# Fitting a nanobody to a DUF3892 domain

A binder at this site has to solve two chemical problems at once. The end of a helix and the loop after it offer polar side chains and backbone groups, which need well-placed hydrogen-bond partners. A nearby strand mixes polar residues with leucines, whose greasy surfaces call for a close nonpolar fit.

The target is a DUF3892 domain-containing protein from an unclassified Chloroflexota bacterium: MKKNKFDGVLEAVRVDQNDQLLLAKIYEKRGVVWSDHFLVNREDFIQRIKNGNVFVVGTRQYKLGSSFETSDSVQLSLNNEQAYIRLDQENSPSDNLKNLPRF

The starting binder is a 126-residue nanobody: QVQLQESGGGLVMTGGSLRLSCAVSGRTSGDFVMAWFRQAPGKEREFVSGMSANGGRTYSADSVKDRFTISRDKTKNTVYLQMNSLKPEDTAVYYCAATISWLAIRRGGSSGVDYWGQGTQVTVSS

The predicted pose of the binder on its target:
């Protein structure tokens, strides 16, 4: 299990008909505490990542003394001057959101 | 299409200072995580310093963090590397880099860079 420092957690996504991200349901770190979840649109989410916030996929967990159970790091890929959101290391002109919960 | 052009390199004595410039054209530098890398002869290209797209976060390699500072002038669309207390081991070609992947910068790897400049030589003599 990788232990990565992270500034935000991506819990779920709303997608368009092509499975491309429209809204991200996220938590963000605010000092020493975490926010409750909130929604941001695609452009806002991308900008948060560009501004140095490290996001991982996860769910909030209370039972084990940890706030989150986490998995993949969220990456941006640049293709034809467009940014795409990917949970893998591939550089394709589309989002790859894997099995992230959809809402 | 983004172009990066470095300038400001040259010969400097040990203990001296230089400021490198990276002119960004085609797009604003604020669209990218901006970074400096360097490559000494016979070595792999290595991360030096980086800055988030809004300039709110910076990260520098341990070997330079007390001596080098990355900054930006938004009106000139130019990124700088201020290099102080230069040592012979700082001799290298310095490259400006742009990426949308902050994680690649945090890891110090060059494989996640989207655009490279052509480089500027810095030579530090004894």

Numbering runs sequentially along each chain and follows no antibody scheme. All structures and binding changes here are computed, and none has been measured.

At the start, the binder's CDR1 and CDR2 loops meet target residues K50 to N53, with binder R57 also reaching target D7. CDR3 lies against target L76 to L78 and their surroundings. Each round makes one or two swaps in the working design, the best so far, which is initially this starting nanobody.

## Round 1: D114R

After D114R, the binder is predicted to lose affinity relative to the working design.

Binder D114, in CDR3, rests against target L78, and arginine does too. Elsewhere, binder L103 picks up target Q75, but binder Y115 leaves L78 and framework Q1 loses its backbone hydrogen bond to target E81. The longer, oppositely charged side chain may unsettle this edge of the interface. D114 stays.

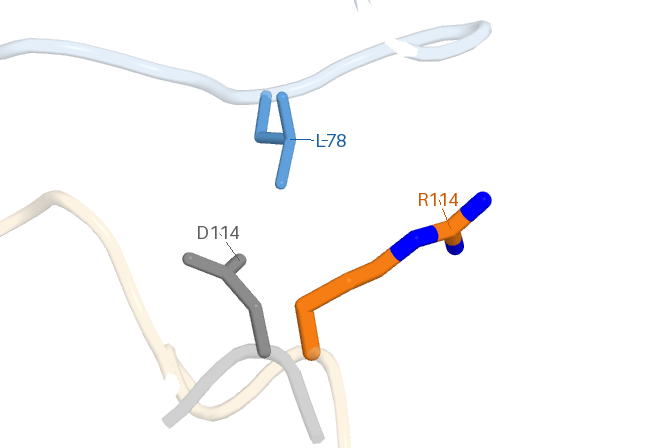
D114R beside target L78, with the old side chain gray, the new one orange and target residues blue, as in all close-ups. Each close-up shows one of several predicted models, with close polar atoms joined by dashes; the text counts only contacts that most of the models share.

## Round 2: R27N and N54Y

Checked in silico, R27N with N54Y looks like a major downgrade.

Binder R27, in CDR1, sits near the like charge of target K50, while N54, in CDR2, touches target N51 and makes a backbone hydrogen bond with it. The variant cannot be placed reliably on the target. Removing a repulsion sounds helpful, and tyrosine may be too bulky, but the two effects cannot be separated. Both swaps are dropped.

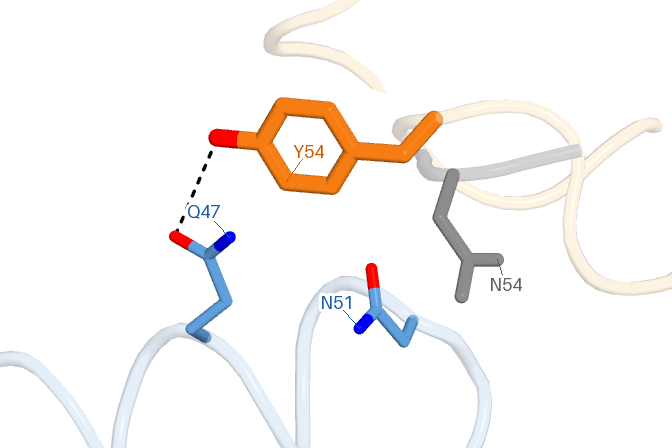
N54Y with target Q47 and N51.

## Round 3: N54S and L103T

Introducing N54S and L103T sharply lowers predicted affinity.

Serine shortens the binder side chain that lies against target N51. In CDR3, threonine replaces a leucine resting on target V54 with something smaller and more polar. No trustworthy binding arrangement emerges. Either swap could remove useful contact surface, and neither is kept.

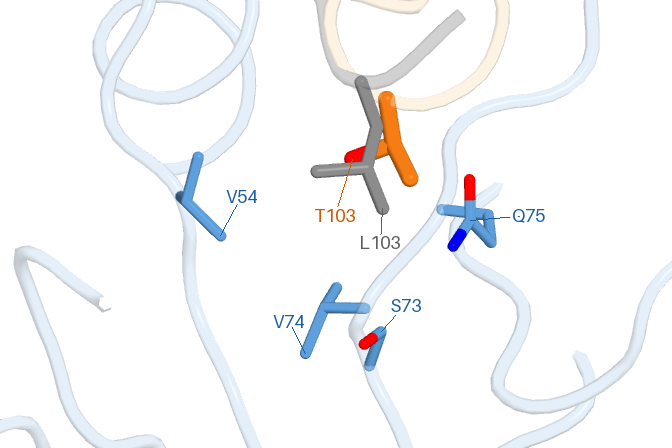
L103T with target V54, S73, V74 and Q75.

## Round 4: S101D

After S101D, the binder is expected to gain affinity.

Binder S101, in CDR3, only grazes Q75 and L76 on the target strand. Aspartate reaches a little farther and settles against both. It forms no salt bridge, so a closer fit is a likelier explanation than charge pairing. The variant becomes the working design, in which binder L103 now lies against Q75.

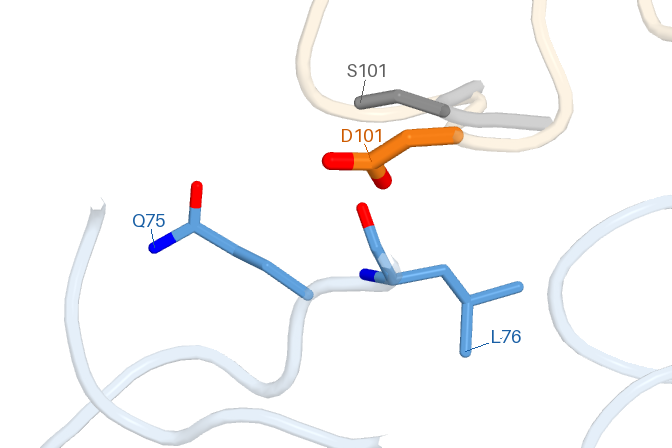
S101D with target Q75 and L76.

## Round 5: S52D

The computed check on S52D points to a steep downgrade.

Binder S52, in CDR2, nestles against target N51 and hydrogen-bonds to its backbone. With aspartate, the modelled complex becomes uncertain. A serine hydroxyl can donate a hydrogen bond, whereas a charged carboxylate cannot and is costly to bury, which may explain the loss. S52 remains.

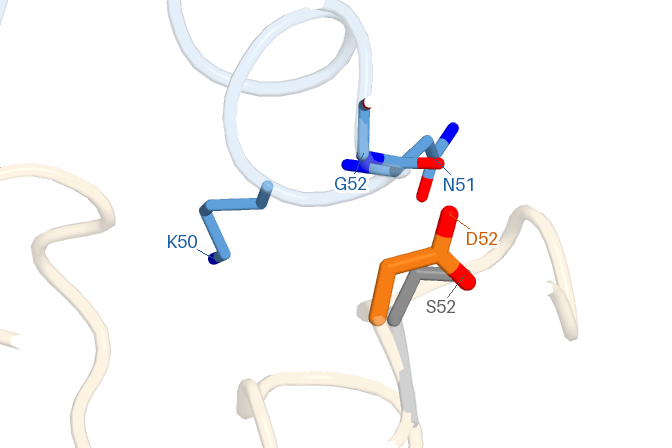
S52D overlaid on the earlier design's pose, with target K50, N51 and G52.

## Round 6: A53Y and L103I

Introducing A53Y and L103I greatly weakens predicted binding.

Binder A53, in CDR2, sits against target K50, close enough for their backbones to hydrogen-bond. A tyrosine ring might force them apart, while isoleucine moves the branch point of the CDR3 side chain touching target Q75. With no dependable model of the complex, the cause stays open. The pair is discarded.

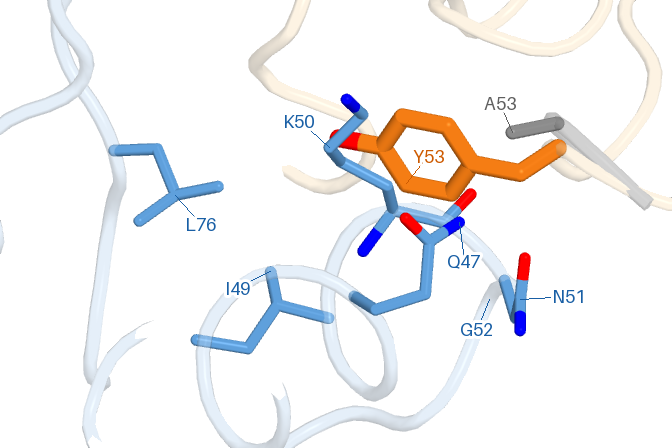
A53Y overlaid on the earlier pose, with target Q47, I49, K50, N51, G52 and L76.

## Round 7: I100W and D114M

After I100W and D114M, the binder is predicted to bind far more weakly.

Binder I100, in CDR3, fits among target K50, L76, S77, L78 and A83, bridging helix and strands. Tryptophan may overfill that space. Methionine looks a reasonable partner for L78 at binder position 114, but its own effect is hidden in a variant that finds no convincing fit. Neither swap carries forward.

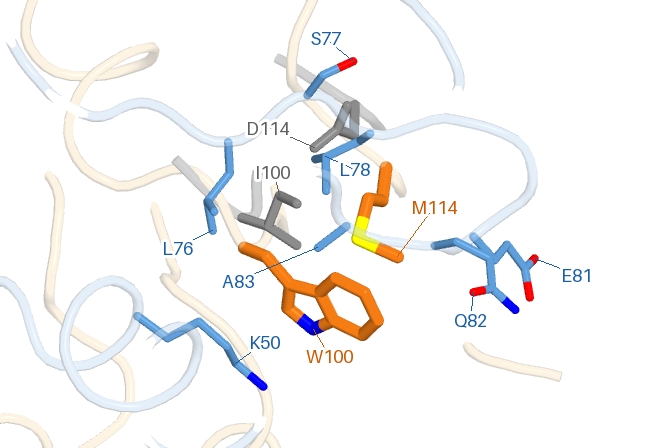
I100W and D114M with target K50, L76, S77, L78, E81, Q82 and A83.

## Round 8: R57H and Y115M

In silico, R57H with Y115M looks like a large step down.

Binder R57, in CDR2, forms a salt bridge with target D7, touches G52 and hydrogen-bonds to its backbone. Histidine is shorter and mostly neutral, so it would struggle to keep that bridge. Methionine also removes the CDR3 ring lying on target L78. The variant's placement is unreliable, either swap could be responsible, and both are set aside.

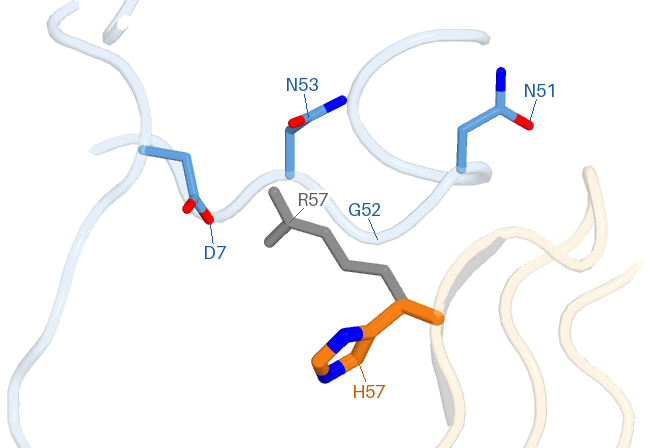
R57H overlaid on the earlier pose, with target D7, N51, G52 and N53.

## Round 9: R106G

Introducing R106G cuts predicted affinity severely.

Binder R106 only brushes target V54, yet with glycine there the complex can no longer be modelled with confidence. So slight a contact does not explain the result. One possibility is that glycine's flexibility loosens CDR3, which carries much of the interface. The arginine is retained.

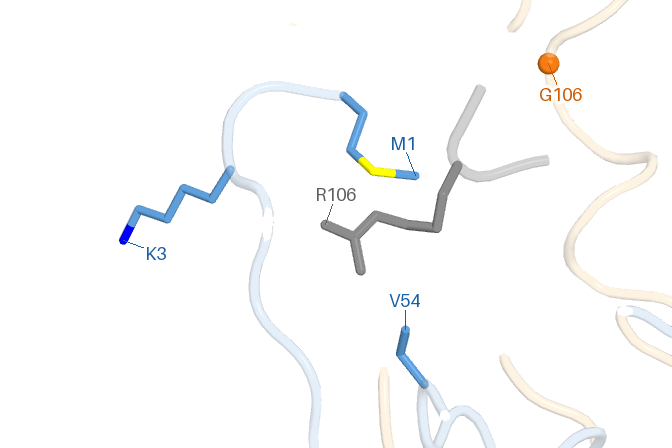
R106G overlaid on the earlier pose, with target M1, K3 and V54.

## Round 10: I100N and R107S

After I100N and R107S, a large loss of affinity is expected.

Asparagine puts a polar amide where binder I100 meets the target's L76, L78 and A83. Serine is probably too short to keep the hydrogen bond that binder R107, also in CDR3, makes to target Q75. No credible complex shows which matters more, and the working design is unchanged.

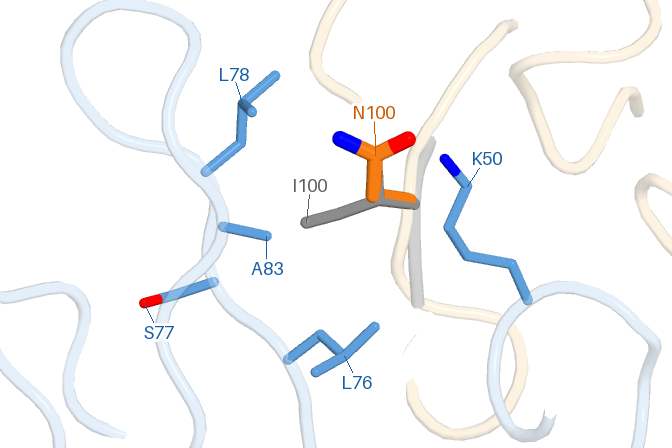
I100N overlaid on the earlier pose, with target K50, L76, S77, L78 and A83.

## Round 11: D31K

Checked computationally, D31K looks like a wash.

Binder D31, in CDR1, makes a backbone hydrogen bond with target K50, and lysine preserves it. Binder G30 gains a backbone hydrogen bond with target Q47, while D101 slips off target Q75. A link that relies on backbone plausibly cares little about the side chain, even when its charge reverses. With no clear gain, D31 stays.

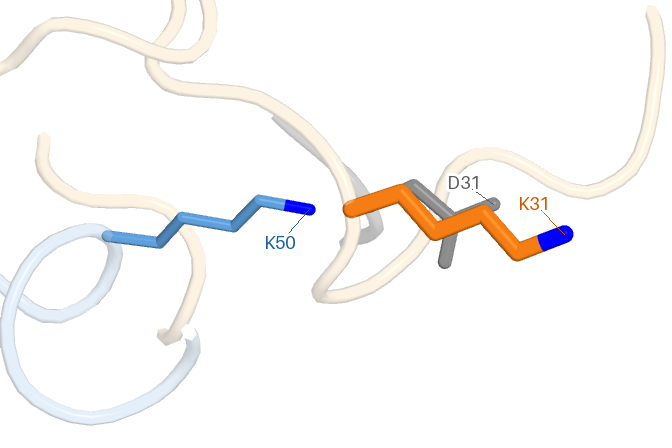
D31K beside target K50.

## Round 12: D101W

Introducing D101W lowers the binder's predicted affinity.

Tryptophan keeps aspartate's contacts with target Q75 and L76 and adds a hydrogen bond to the backbone of V74. However, binder V33 loses touch with target K50, and the hydrogen bonds from binder W102 to the target G52 backbone and from R107 to Q75 disappear. Position 101 seems to reward modest growth, while a large ring displaces other contacts. D101 is kept.

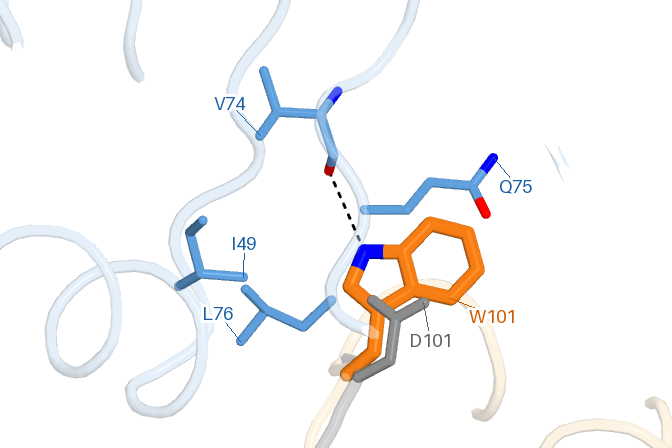
D101W with target I49, V74, Q75 and L76.

## Round 13: R107Y

After R107Y, the binder is predicted to lose a great deal of affinity.

Binder R107 hydrogen-bonds to target Q75 from the end of a long, flexible side chain. Tyrosine can also donate a hydrogen bond, but its rigid ring may not offer the right geometry, and it lacks the charge. The variant has no well-defined position on the target, and R107 remains.

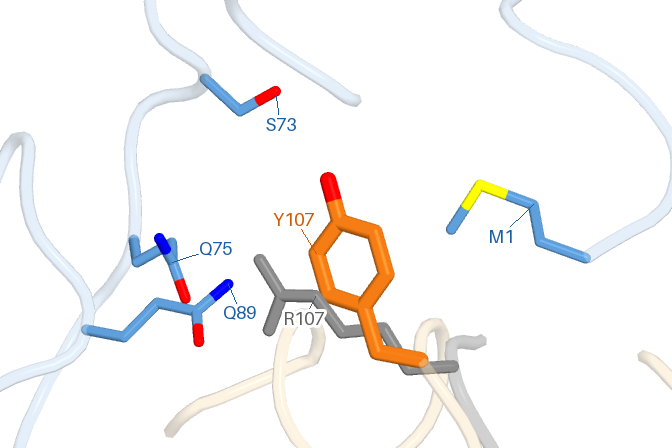
R107Y overlaid on the earlier pose, with target M1, S73, Q75 and Q89.

## Round 14: S52G and I100E

Modelled together, S52G and I100E look like a severe downgrade.

Glycine removes the binder hydroxyl that bonds to the target N51 backbone. Glutamate brings a charge into the largely nonpolar space around binder I100, although target K50 is nearby. Either could account for the lack of a believable complex, so both are rejected.

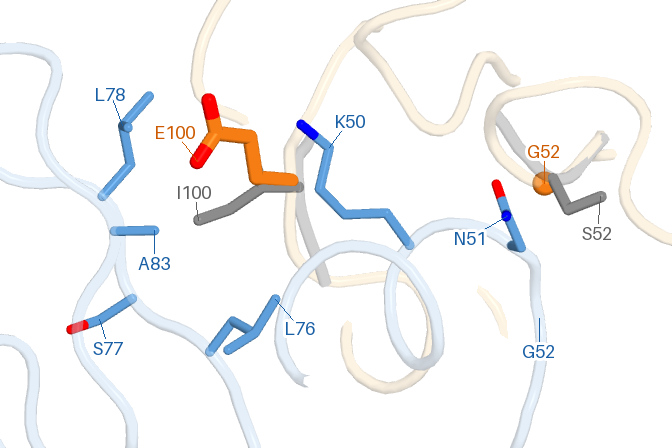
I100E and S52G overlaid on the earlier pose, with target K50, N51, G52, L76, S77, L78 and A83.

## Round 15: L103D

Introducing L103D drastically reduces predicted affinity.

Binder L103 lies against target Q75, and with aspartate the binding arrangement becomes doubtful. Leucine's size and shape may both matter, since the threonine and isoleucine variants also fared badly, though each carried a second swap. Aspartate probably adds the cost of stripping water from a charge. L103 stays.

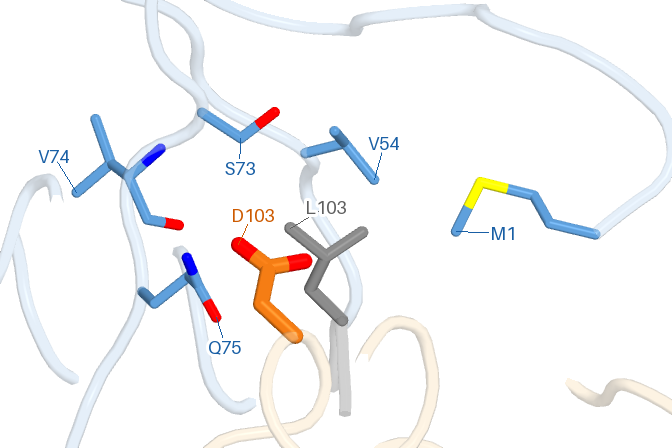
L103D overlaid on the earlier pose, with target M1, V54, S73, V74 and Q75.

## Round 16: V33P and R57K

After V33P and R57K, the binder is predicted to gain affinity.

In CDR1, proline rests on target K50 as valine did, and neighbouring binder F32 now reaches target L78. In CDR2, lysine keeps the salt bridge to target D7 and the contacts with G52, and restores a hydrogen bond to N53 that arginine made in the starting design. Proline may stiffen its loop and lysine may fit better, but neither can be credited alone. Both enter the working design.

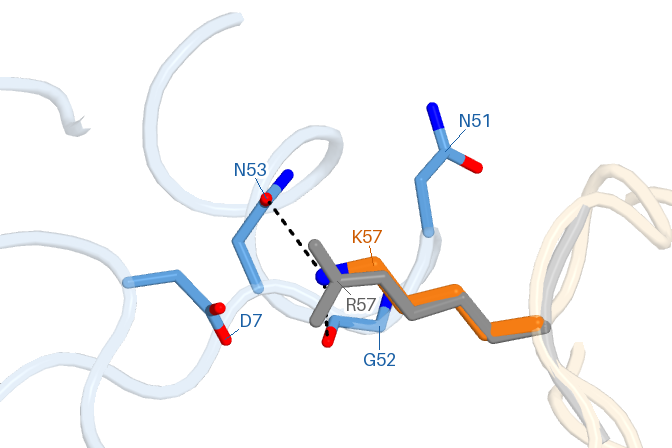
R57K with target D7, N51, G52 and N53.

## Round 17: I100V

Checked in silico, I100V looks like a downgrade.

Valine, one carbon smaller than isoleucine, still touches target K50, L76, S77 and L78 but no longer reaches A83. Next door, binder D101 loses contact with target Q75 and L76. Being nonpolar appears insufficient here, as the side chain must also fill the space. I100 is retained.

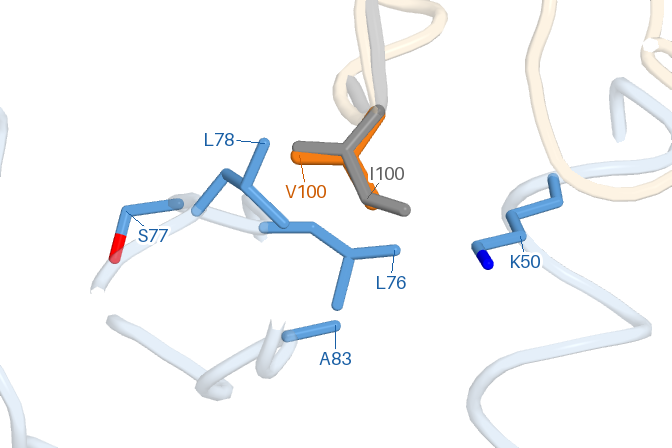
I100V with target K50, L76, S77, L78 and A83.

## What this target wants from a binder

The best design carries V33P, R57K and S101D. It is predicted to bind better than the start, with moderate confidence in the modelled interface.

Its sequence is: QVQLQESGGGLVMTGGSLRLSCAVSGRTSGDFPMAWFRQAPGKEREFVSGMSANGGKTYSADSVKDRFTISRDKTKNTVYLQMNSLKPEDTAVYYCAATIDWLAIRRGGSSGVDYWGQGTQVTVSS

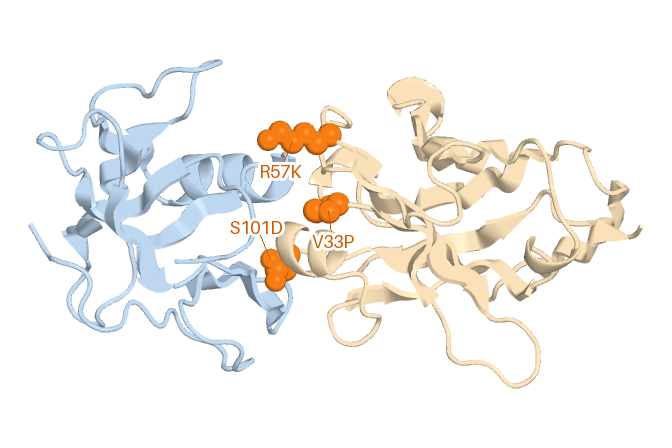
The whole final complex, with the target pale blue, the binder pale orange and side chains that differ from the start as orange spheres.

Along the target's strands, the predictions favor a closely fitted CDR3. Binder position 100 suits isoleucine, which spans target K50, L76 to L78 and A83. Position 101 prefers aspartate to serine or tryptophan against Q75 and L76. Leucine at 103 and arginine at 107 also meet Q75, while binder W102 holds target G52, and F32, D114 and Y115 gather around target L78.

At the helix end and loop, the predictions favor small residues at binder positions 52 and 53, including a serine hydroxyl for the target N51 backbone, with binder N54 alongside. A long, positive side chain at 57 pairs with target D7. Lysine there does well together with proline at 33, while position 31 accepts either aspartate or lysine.

The models argue against aspartate at binder positions 52 or 103, valine at 100, a bulky ring at 101 or 107, glycine at 106 and arginine at 114. Warnings from paired swaps are less specific. Overall, they favor modest changes that bring the binder closer while preserving the contacts around them.